# Designing a nanobody against an XRE-family helix-turn-helix domain

A methionine lay at the heart of the site, offering its flexible, hydrophobic side chain from a helix, with leucine and valine nearby and charged residues around them. It belonged to the target, the XRE-family helix-turn-helix domain of a DNA-binding transcriptional regulator from the Terrabacteria group.

Target sequence: MNNSLRAIRKSKGVTQAFISRELGYSYPSGYANIEMGRVKLSLHNAMKIAEILNVDVEDIFFDDELHTKGKKNNSA

Starting nanobody (VHH): QLQLVESGGGLVQAGGSMRLSCAASGSISNGVYGWHRQAPGKQRELVAAIFRDETDYDDSVKGRFTISRDNTKNTVYLQMNSLKVEDTAVYYCARIHFPPSRYDYWGQGTQVTVSS

Computed backbone of the complex, before any changes:
Amino acid sequence: MNNSLRAIRKSKGVTQAFISRELGYSYPSGYANIEMGRVKLSLHNAMKIAEILNVDVEDIFFDDELHTKGKKNNSA
Amino acid sequence: QLQLVESGGGLVQAGGSMRLSCAASGSISNGVYGWHRQAPGKQRELVAAIFRDETDYDDSVKGRFTISRDNTKNTVYLQMNSLKVEDTAVYYCARIHFPPSRYDYWGQGTQVTVSS
Repeated sequence: MNNSLRAIRKSKGVTQAFISRELGYSYPSGYANIEMGRVKLSLHNAMKIAEILNVDVEDIFFDDELHTKGKKNNSA
Repeated sequence: QLQLVESGGGLVQAGGSMRLSCAASGSISNGVYGWHRQAPGKQRELVAAIFRDETDYDDSVKGRFTISRDNTKNTVYLQMNSLKVEDTAVYYCARIHFPPSRYDYWGQGTQVTVSS
């Protein structure tokens, strides 16, 4: 369910397996579970993924802002 | 252009506490902010980072340091408890960009000295 992350990764031509290895996972499913929303994207991993994909962290968290926006002063 | 100014450092005895402040000249509601430190003869290392409500810490400071922010004051804080001599370093606040060569906001830093 991390649609922004999936779109960014695909636009850069980067495989899930590559990112998974760069994050230190033994199998592609490590990253794949993050992209599918089965595992929460931590700030630690978000910063590593942003470096790998050469984008800002906030571009990766775009869809995830909804869980914090509903509780913050940033709500309209 | 955004400016970041660190303050709050000084001399403290081991086991003590200290709070560092990072005052920004503009909004900090977006972007990743972090505290880095550089001890004599060592490379600068990321100690803590914050993006909105998400935080990340180096293992050496987990449970002792807390990063926080106040968007109404445009200020990032680092609360340091249970200080150890090995925490002695110059502490820098920065906005973290990717790629890292795009950081904009390193100041002169603030010295933290922990005496035994």

Every structure and binding outcome described here was predicted by a model rather than measured. Residues are numbered sequentially along each chain, without an antibody numbering scheme, and both chains happen to have an Asp56.

In the starting complex, the target's Met47 was met by Ala49 and Asp56 from the binder's CDR2 loop and by Phe98 from CDR3. The binder's Phe51 lay against the target's Leu43, Val57, Glu58 and Phe61, while its Arg52 and Glu54 formed salt bridges with the target's Glu65 and Lys40, respectively. A script made each candidate by one substitution in the working design, meaning the best design so far, and the two were then compared.

1. Changing Ala49 to Phe in CDR2 made the nanobody far less likely to bind, by the model. The alanine's methyl group had rested against the target's Met47, and with phenylalanine the complex could no longer be placed with confidence. There was probably too little room for a ring, however well its chemistry might suit a methionine.

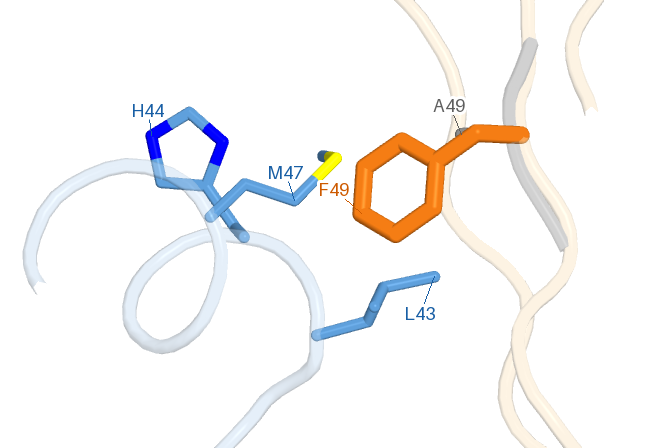
Ala49 to Phe, laid onto the earlier design's pose, with the old side chain in gray, the new one in orange and the target's Leu43, His44 and Met47 in blue. Each close-up shows one of several predicted models, with close polar atoms joined by dashes; a bond that most other predictions lack is treated as absent in the text.

2. Asp53 to Glu, also in CDR2, was predicted to be neutral. Neither acid kept up a contact with the target. Elsewhere, the binder's Arg52 lost its packing and salt bridge with the target's Glu65, and its Phe98 parted from the target's Met47, which suggested that these contacts could lapse at little cost. Aspartate was retained.

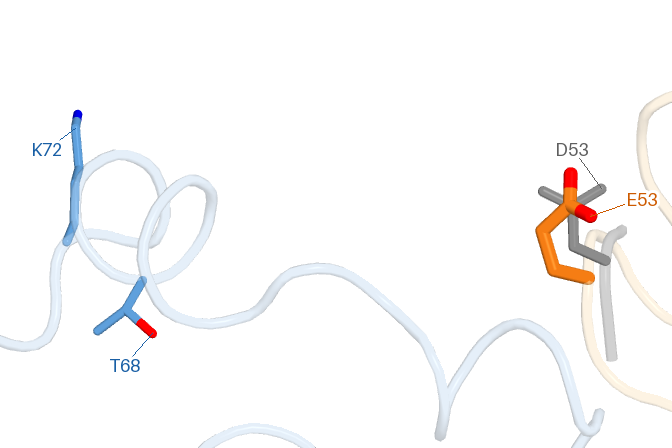
Asp53 to Glu, shown with the target's Thr68 and Lys72.

3. With Ala49 to Tyr, the candidate scored far below the working design. Where alanine had fitted against the target's Met47, tyrosine left the model without a reliable binding arrangement. Its hydroxyl offered no rescue, so the bulk it shares with phenylalanine was the likely problem.

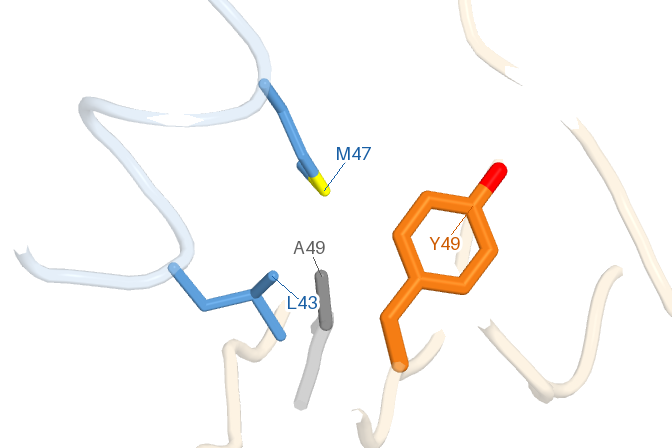
Ala49 to Tyr beside the target's Leu43 and Met47.

4. The modelled interface deteriorated on changing the binder's Asp56 to Gln. This CDR2 aspartate had touched the target's Leu43, His44 and Met47 and formed a hydrogen bond with the histidine, whereas the glutamine candidate had no dependable pose. Glutamine can also form hydrogen bonds, but it is longer and uncharged, and a short carboxylate may have matched the histidine better.

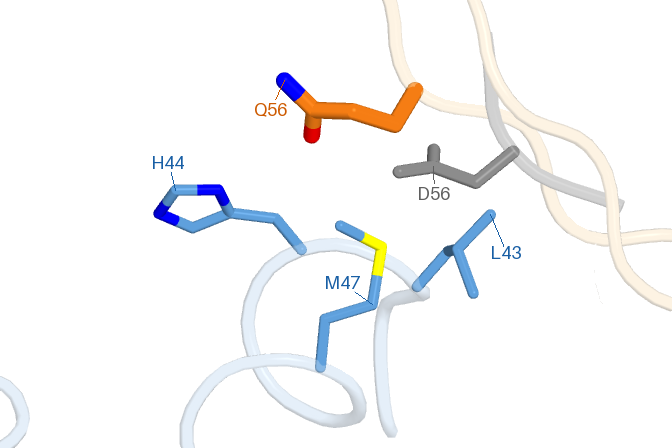
The binder's Asp56 to Gln, with the target's Leu43, His44 and Met47.

5. Phe98 to Tyr in CDR3 scored about level with the working design. The ring still lay against the target's Met47, Ala50 and Val57, giving up contact with Glu51 while a hydrogen bond formed between its own backbone and that of the target's Asp56. The patch seemed to accept either aromatic residue, and phenylalanine stayed.

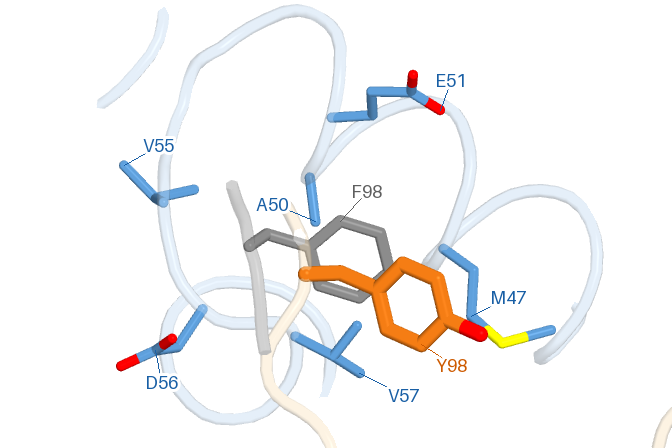
Phe98 to Tyr among the target's Met47, Ala50, Glu51, Val55, Asp56 and Val57.

6. Changing the binder's Asp56 to Pro was predicted to be strongly deleterious. Aspartate had sat against the target's Leu43, His44 and Met47, but with proline the model found no convincing way to seat the nanobody. Proline's side chain cannot supply the hydrogen bond to the histidine, and its ring may also have strained the backbone. The starting sequence remained the working design.

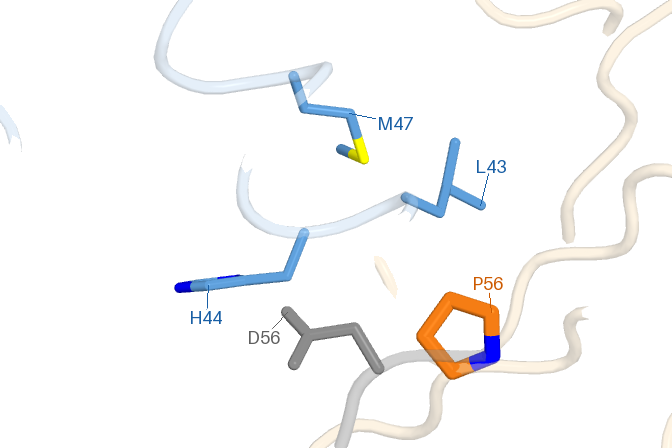
The binder's Asp56 to Pro, next to the target's Leu43, His44 and Met47.

7. Pro99 to Ser in CDR3 made the nanobody far more likely to bind, by the model. Proline had leaned on Asn54 in a loop of the target, whereas serine lay against the target's Val55 and made a backbone hydrogen bond with its Asp56. The binder's His97 also gained contact with that aspartate, and its Pro100 took over the contact with the asparagine. Replacing proline frees a backbone NH and relaxes the chain, which plausibly let CDR3 settle along the target's loop. This candidate became the working design.

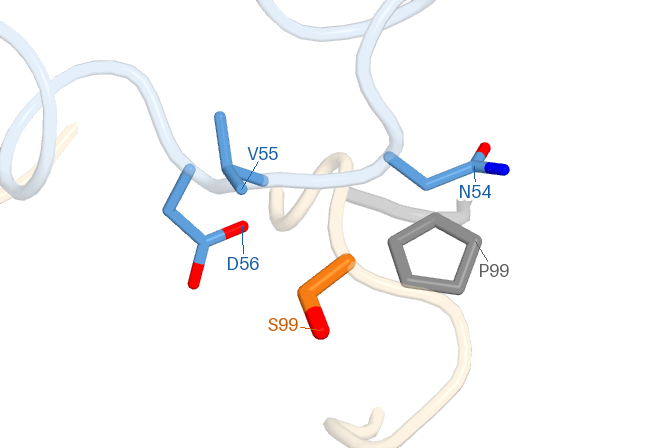
Pro99 to Ser, with the earlier binder laid onto the candidate's pose near the target's Asn54, Val55 and Asp56.

8. Phe98 to Tyr, now alongside Ser99, was again predicted to be neutral. Both residues touched the target's Met47, Ala50, Glu51 and Val57, and both made a backbone hydrogen bond with its Asp56. The hydroxyl added nothing evident, and the substitution was not carried forward.

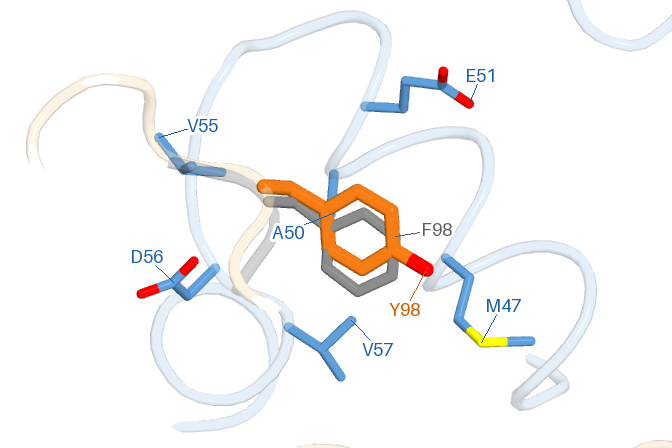
Phe98 to Tyr, shown with the target's Met47, Ala50, Glu51, Val55, Asp56 and Val57.

9. With Phe98 to Pro, the modelled interface deteriorated sharply. Proline touched the target's Ala50, Asn54 and Val55, but no longer reached Met47, Glu51 or Val57, and the backbone hydrogen bond disappeared. The binder's His97 also lost its hold on the target's Asp56, and Ser99 its packing against the target's Val55. Losing the aromatic ring and constraining the backbone probably both contributed.

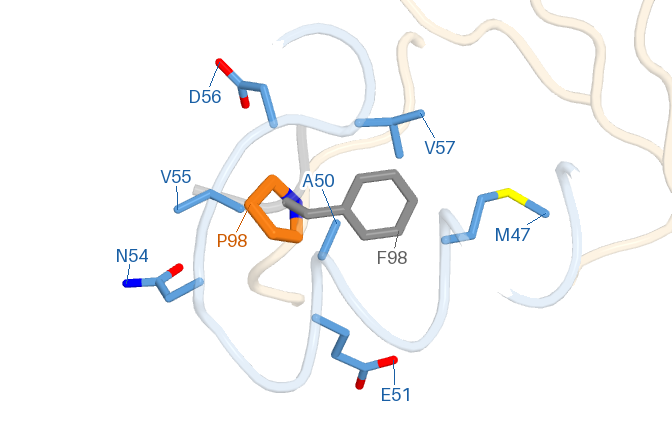
Phe98 to Pro amid the target's Met47, Ala50, Glu51 and Asn54 through Val57.

10. His97 to Ala in CDR3 left the nanobody about as likely to bind, by the model. Histidine had rested against the target's Asp56 and formed a hydrogen bond with it, while alanine only grazed it. That bond apparently brought little net benefit, perhaps because water could serve the aspartate equally well. The working design was unchanged.

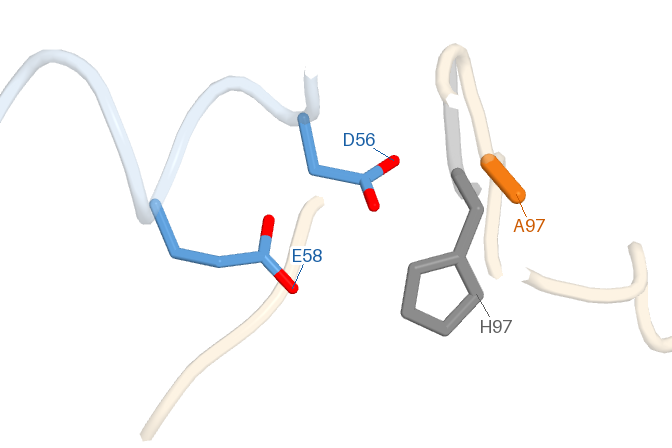
His97 to Ala near the target's Asp56 and Glu58.

11. His97 to Phe was predicted to be beneficial. Phenylalanine kept the packing against the target's Asp56 without the hydrogen bond. A nonpolar ring is not an obvious partner for an acid, and the contacts alone did not explain the gain, though the larger ring may have covered the surface better or steadied CDR3. Phe97 joined Ser99 in the working design.

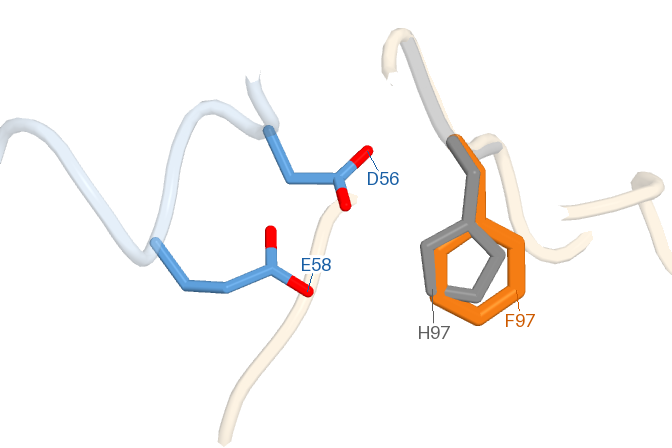
His97 to Phe, with the target's Asp56 and Glu58.

12. Pro100 to Lys in CDR3 scored roughly the same as the working design. Lysine preserved the contact with the target's Asn54 and added a backbone hydrogen bond to it, while the binder's Ser99 gained a main-chain hydrogen bond with the target's Val55. Losing proline's rigidity may have offset these additions. Proline was kept.

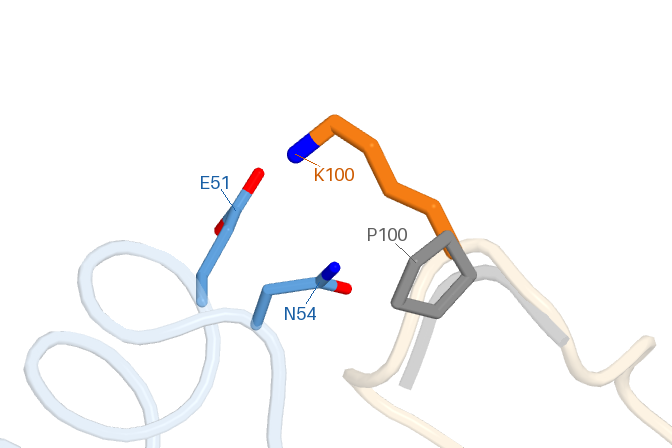
Pro100 to Lys beside the target's Glu51 and Asn54.

13. Ser99 to Phe scored below the working design. The ring still touched the target's Val55, but the backbone hydrogen bond with its Asp56 was gone. The binder's Arg52, Phe97 and Pro100 lost their packing against the target's Glu65, Asp56 and Asn54, respectively. A new salt bridge from the binder's Arg102 to the target's Glu51 did not compensate, suggesting that the bulky side chain had disturbed a more valuable fit between the loops.

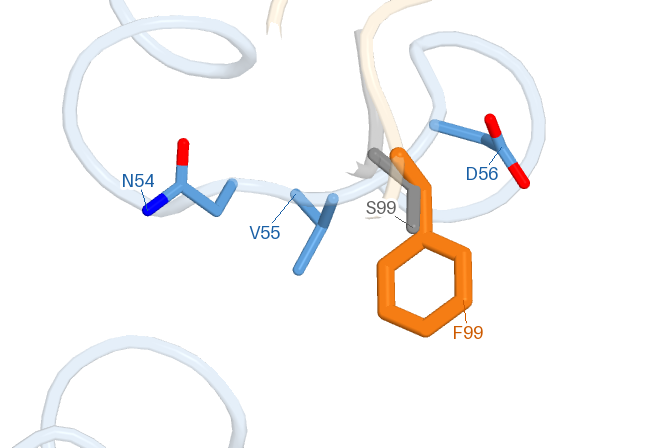
Ser99 to Phe alongside the target's Asn54, Val55 and Asp56.

14. Val32 to Tyr in CDR1 was predicted to be highly deleterious. Valine had touched only the target's Val57, while tyrosine reached Leu43 and Met47 as well, and the binder's Ser99 gained a hydrogen bond to the target's Asp56. However, the binder's own Ala49 and Asp56 both lost contact with the methionine. The tyrosine seemed to have gained its reach by crowding CDR2 away.

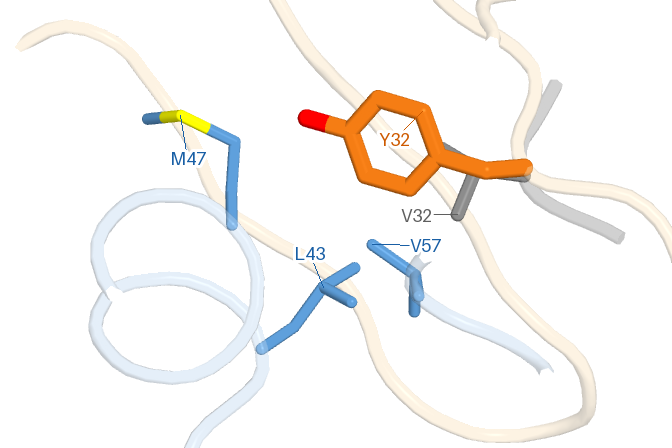
Val32 to Tyr, with the target's Leu43, Met47 and Val57.

15. The modelled interface held steady with Phe97 to Tyr. Either ring rested against the target's Asp56, consistent with the ring being the useful part and the hydroxyl making little difference. The working design kept phenylalanine.

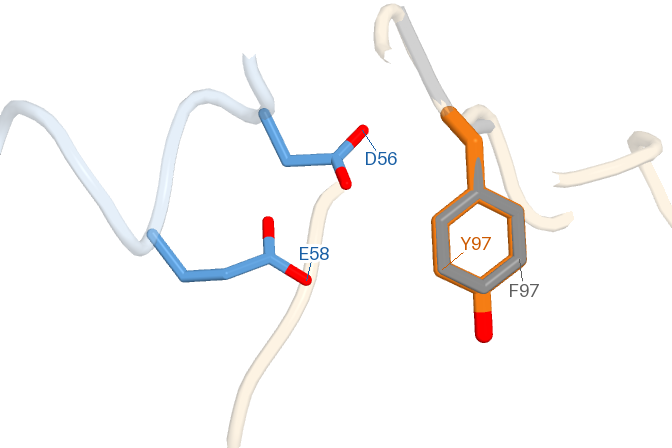
Phe97 to Tyr next to the target's Asp56 and Glu58.

16. Ser99 to Trp made binding less likely, by the model. Tryptophan touched the target's Asn54 and Val55 but lacked serine's backbone hydrogen bond, and the binder's Phe97 and Pro100 lost their contacts with the target's loop. As with phenylalanine here, the binder's Arg102 paired with the target's Glu51 without making up the loss. The position appeared to suit a small residue.

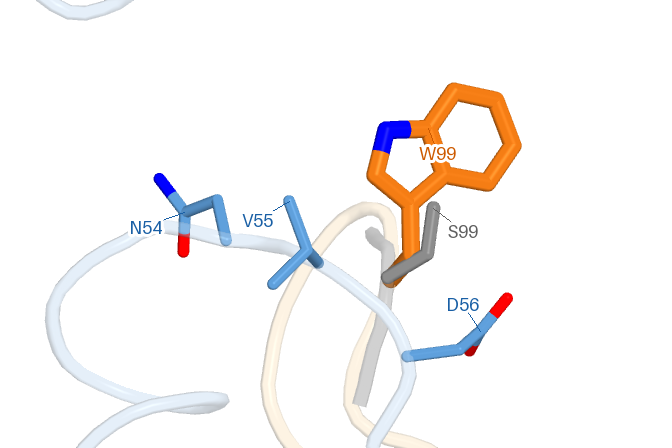
Ser99 to Trp, shown with the target's Asn54, Val55 and Asp56.

17. Phe97 to Glu was predicted to be deleterious. Glutamate hardly reached the target's Asp56, where the ring had rested, and the binder's Arg52 lost contact with the target's Glu65. Repulsion between the acids may have added to the cost of removing the ring.

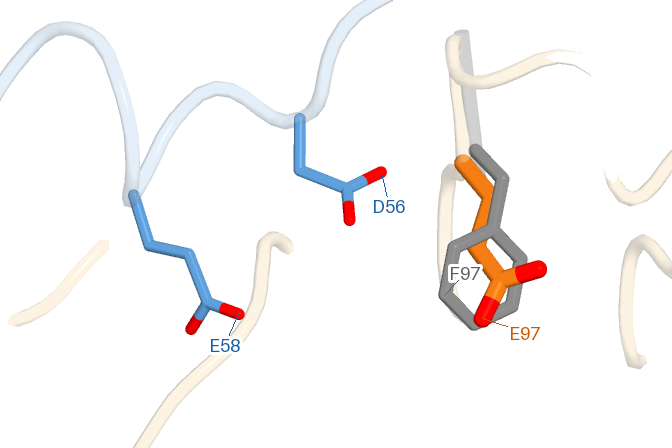
Phe97 to Glu near the target's Asp56 and Glu58.

18. With Phe97 to Gly, the candidate scored below the working design. Glycine made only glancing contact with the target's Asp56, and the binder's Phe98 and Arg52 parted from the target's Val57 and Glu65, respectively. In exchange, the binder's Leu46 met the target's Met47, and its Arg102 touched the target's Asp56 and formed a salt bridge with Glu58. These shifts suggested a looser CDR3, whose new contacts could not replace the ring.

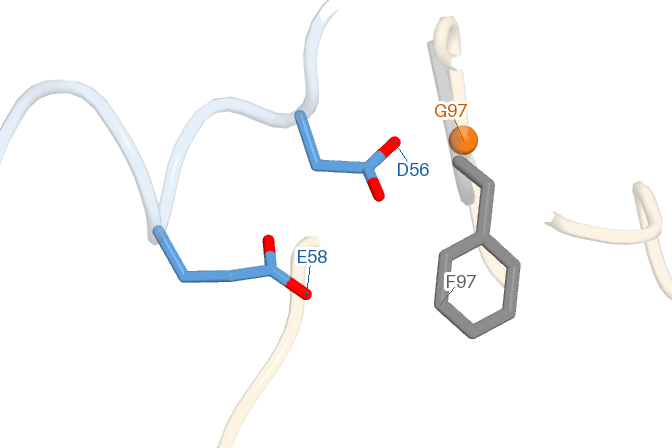
Phe97 to Gly beside the target's Asp56 and Glu58.

The best design overall was candidate 11, which carried Pro99 to Ser and His97 to Phe. It scored far above the starting nanobody, and its interface was predicted with confidence. Its CDR3 residues Phe97 through Pro100 ran along the target's loop from Asn54 to Asp56, and its Arg95 formed a salt bridge with the target's Glu58.

Final sequence: QLQLVESGGGLVQAGGSMRLSCAASGSISNGVYGWHRQAPGKQRELVAAIFRDETDYDDSVKGRFTISRDNTKNTVYLQMNSLKVEDTAVYYCARIFFSPSRYDYWGQGTQVTVSS

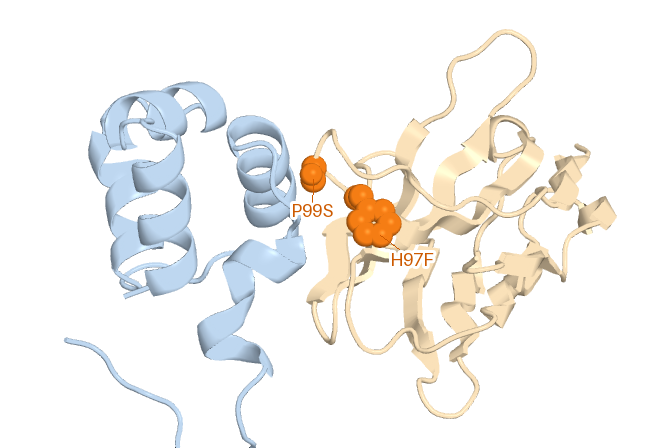
The whole final complex, with the target in pale blue, the binder in pale orange and the side chains introduced by His97 to Phe and Pro99 to Ser as orange spheres.

For this target, the predictions favored a CDR3 that followed the target's loop closely and made backbone hydrogen bonds with its Asp56. That meant Phe or Tyr at binder position 97 to lie against the aspartate, Phe or Tyr at 98 to cover the target's Met47, Ala50 and Val57, and a small, unconstrained residue such as serine at 99. Position 100 accepted either proline or lysine.

Against the target's helices, the predictions favored keeping the binder's compact Val32 and Ala49, along with its Asp56 as a partner for the target's His44. The binder's Phe51 and the salt bridge from its Glu54 to the target's Lys40 were present at both start and finish, though no substitution tested them. The choices to avoid were aromatic bulk at binder positions 32, 49 and 99, proline at 56, 98 and 99, glutamine at 56, and glutamate or glycine at 97. Extra contacts were a poor guide on their own, especially when they came at the expense of the fit around the target's Met47 or along its loop.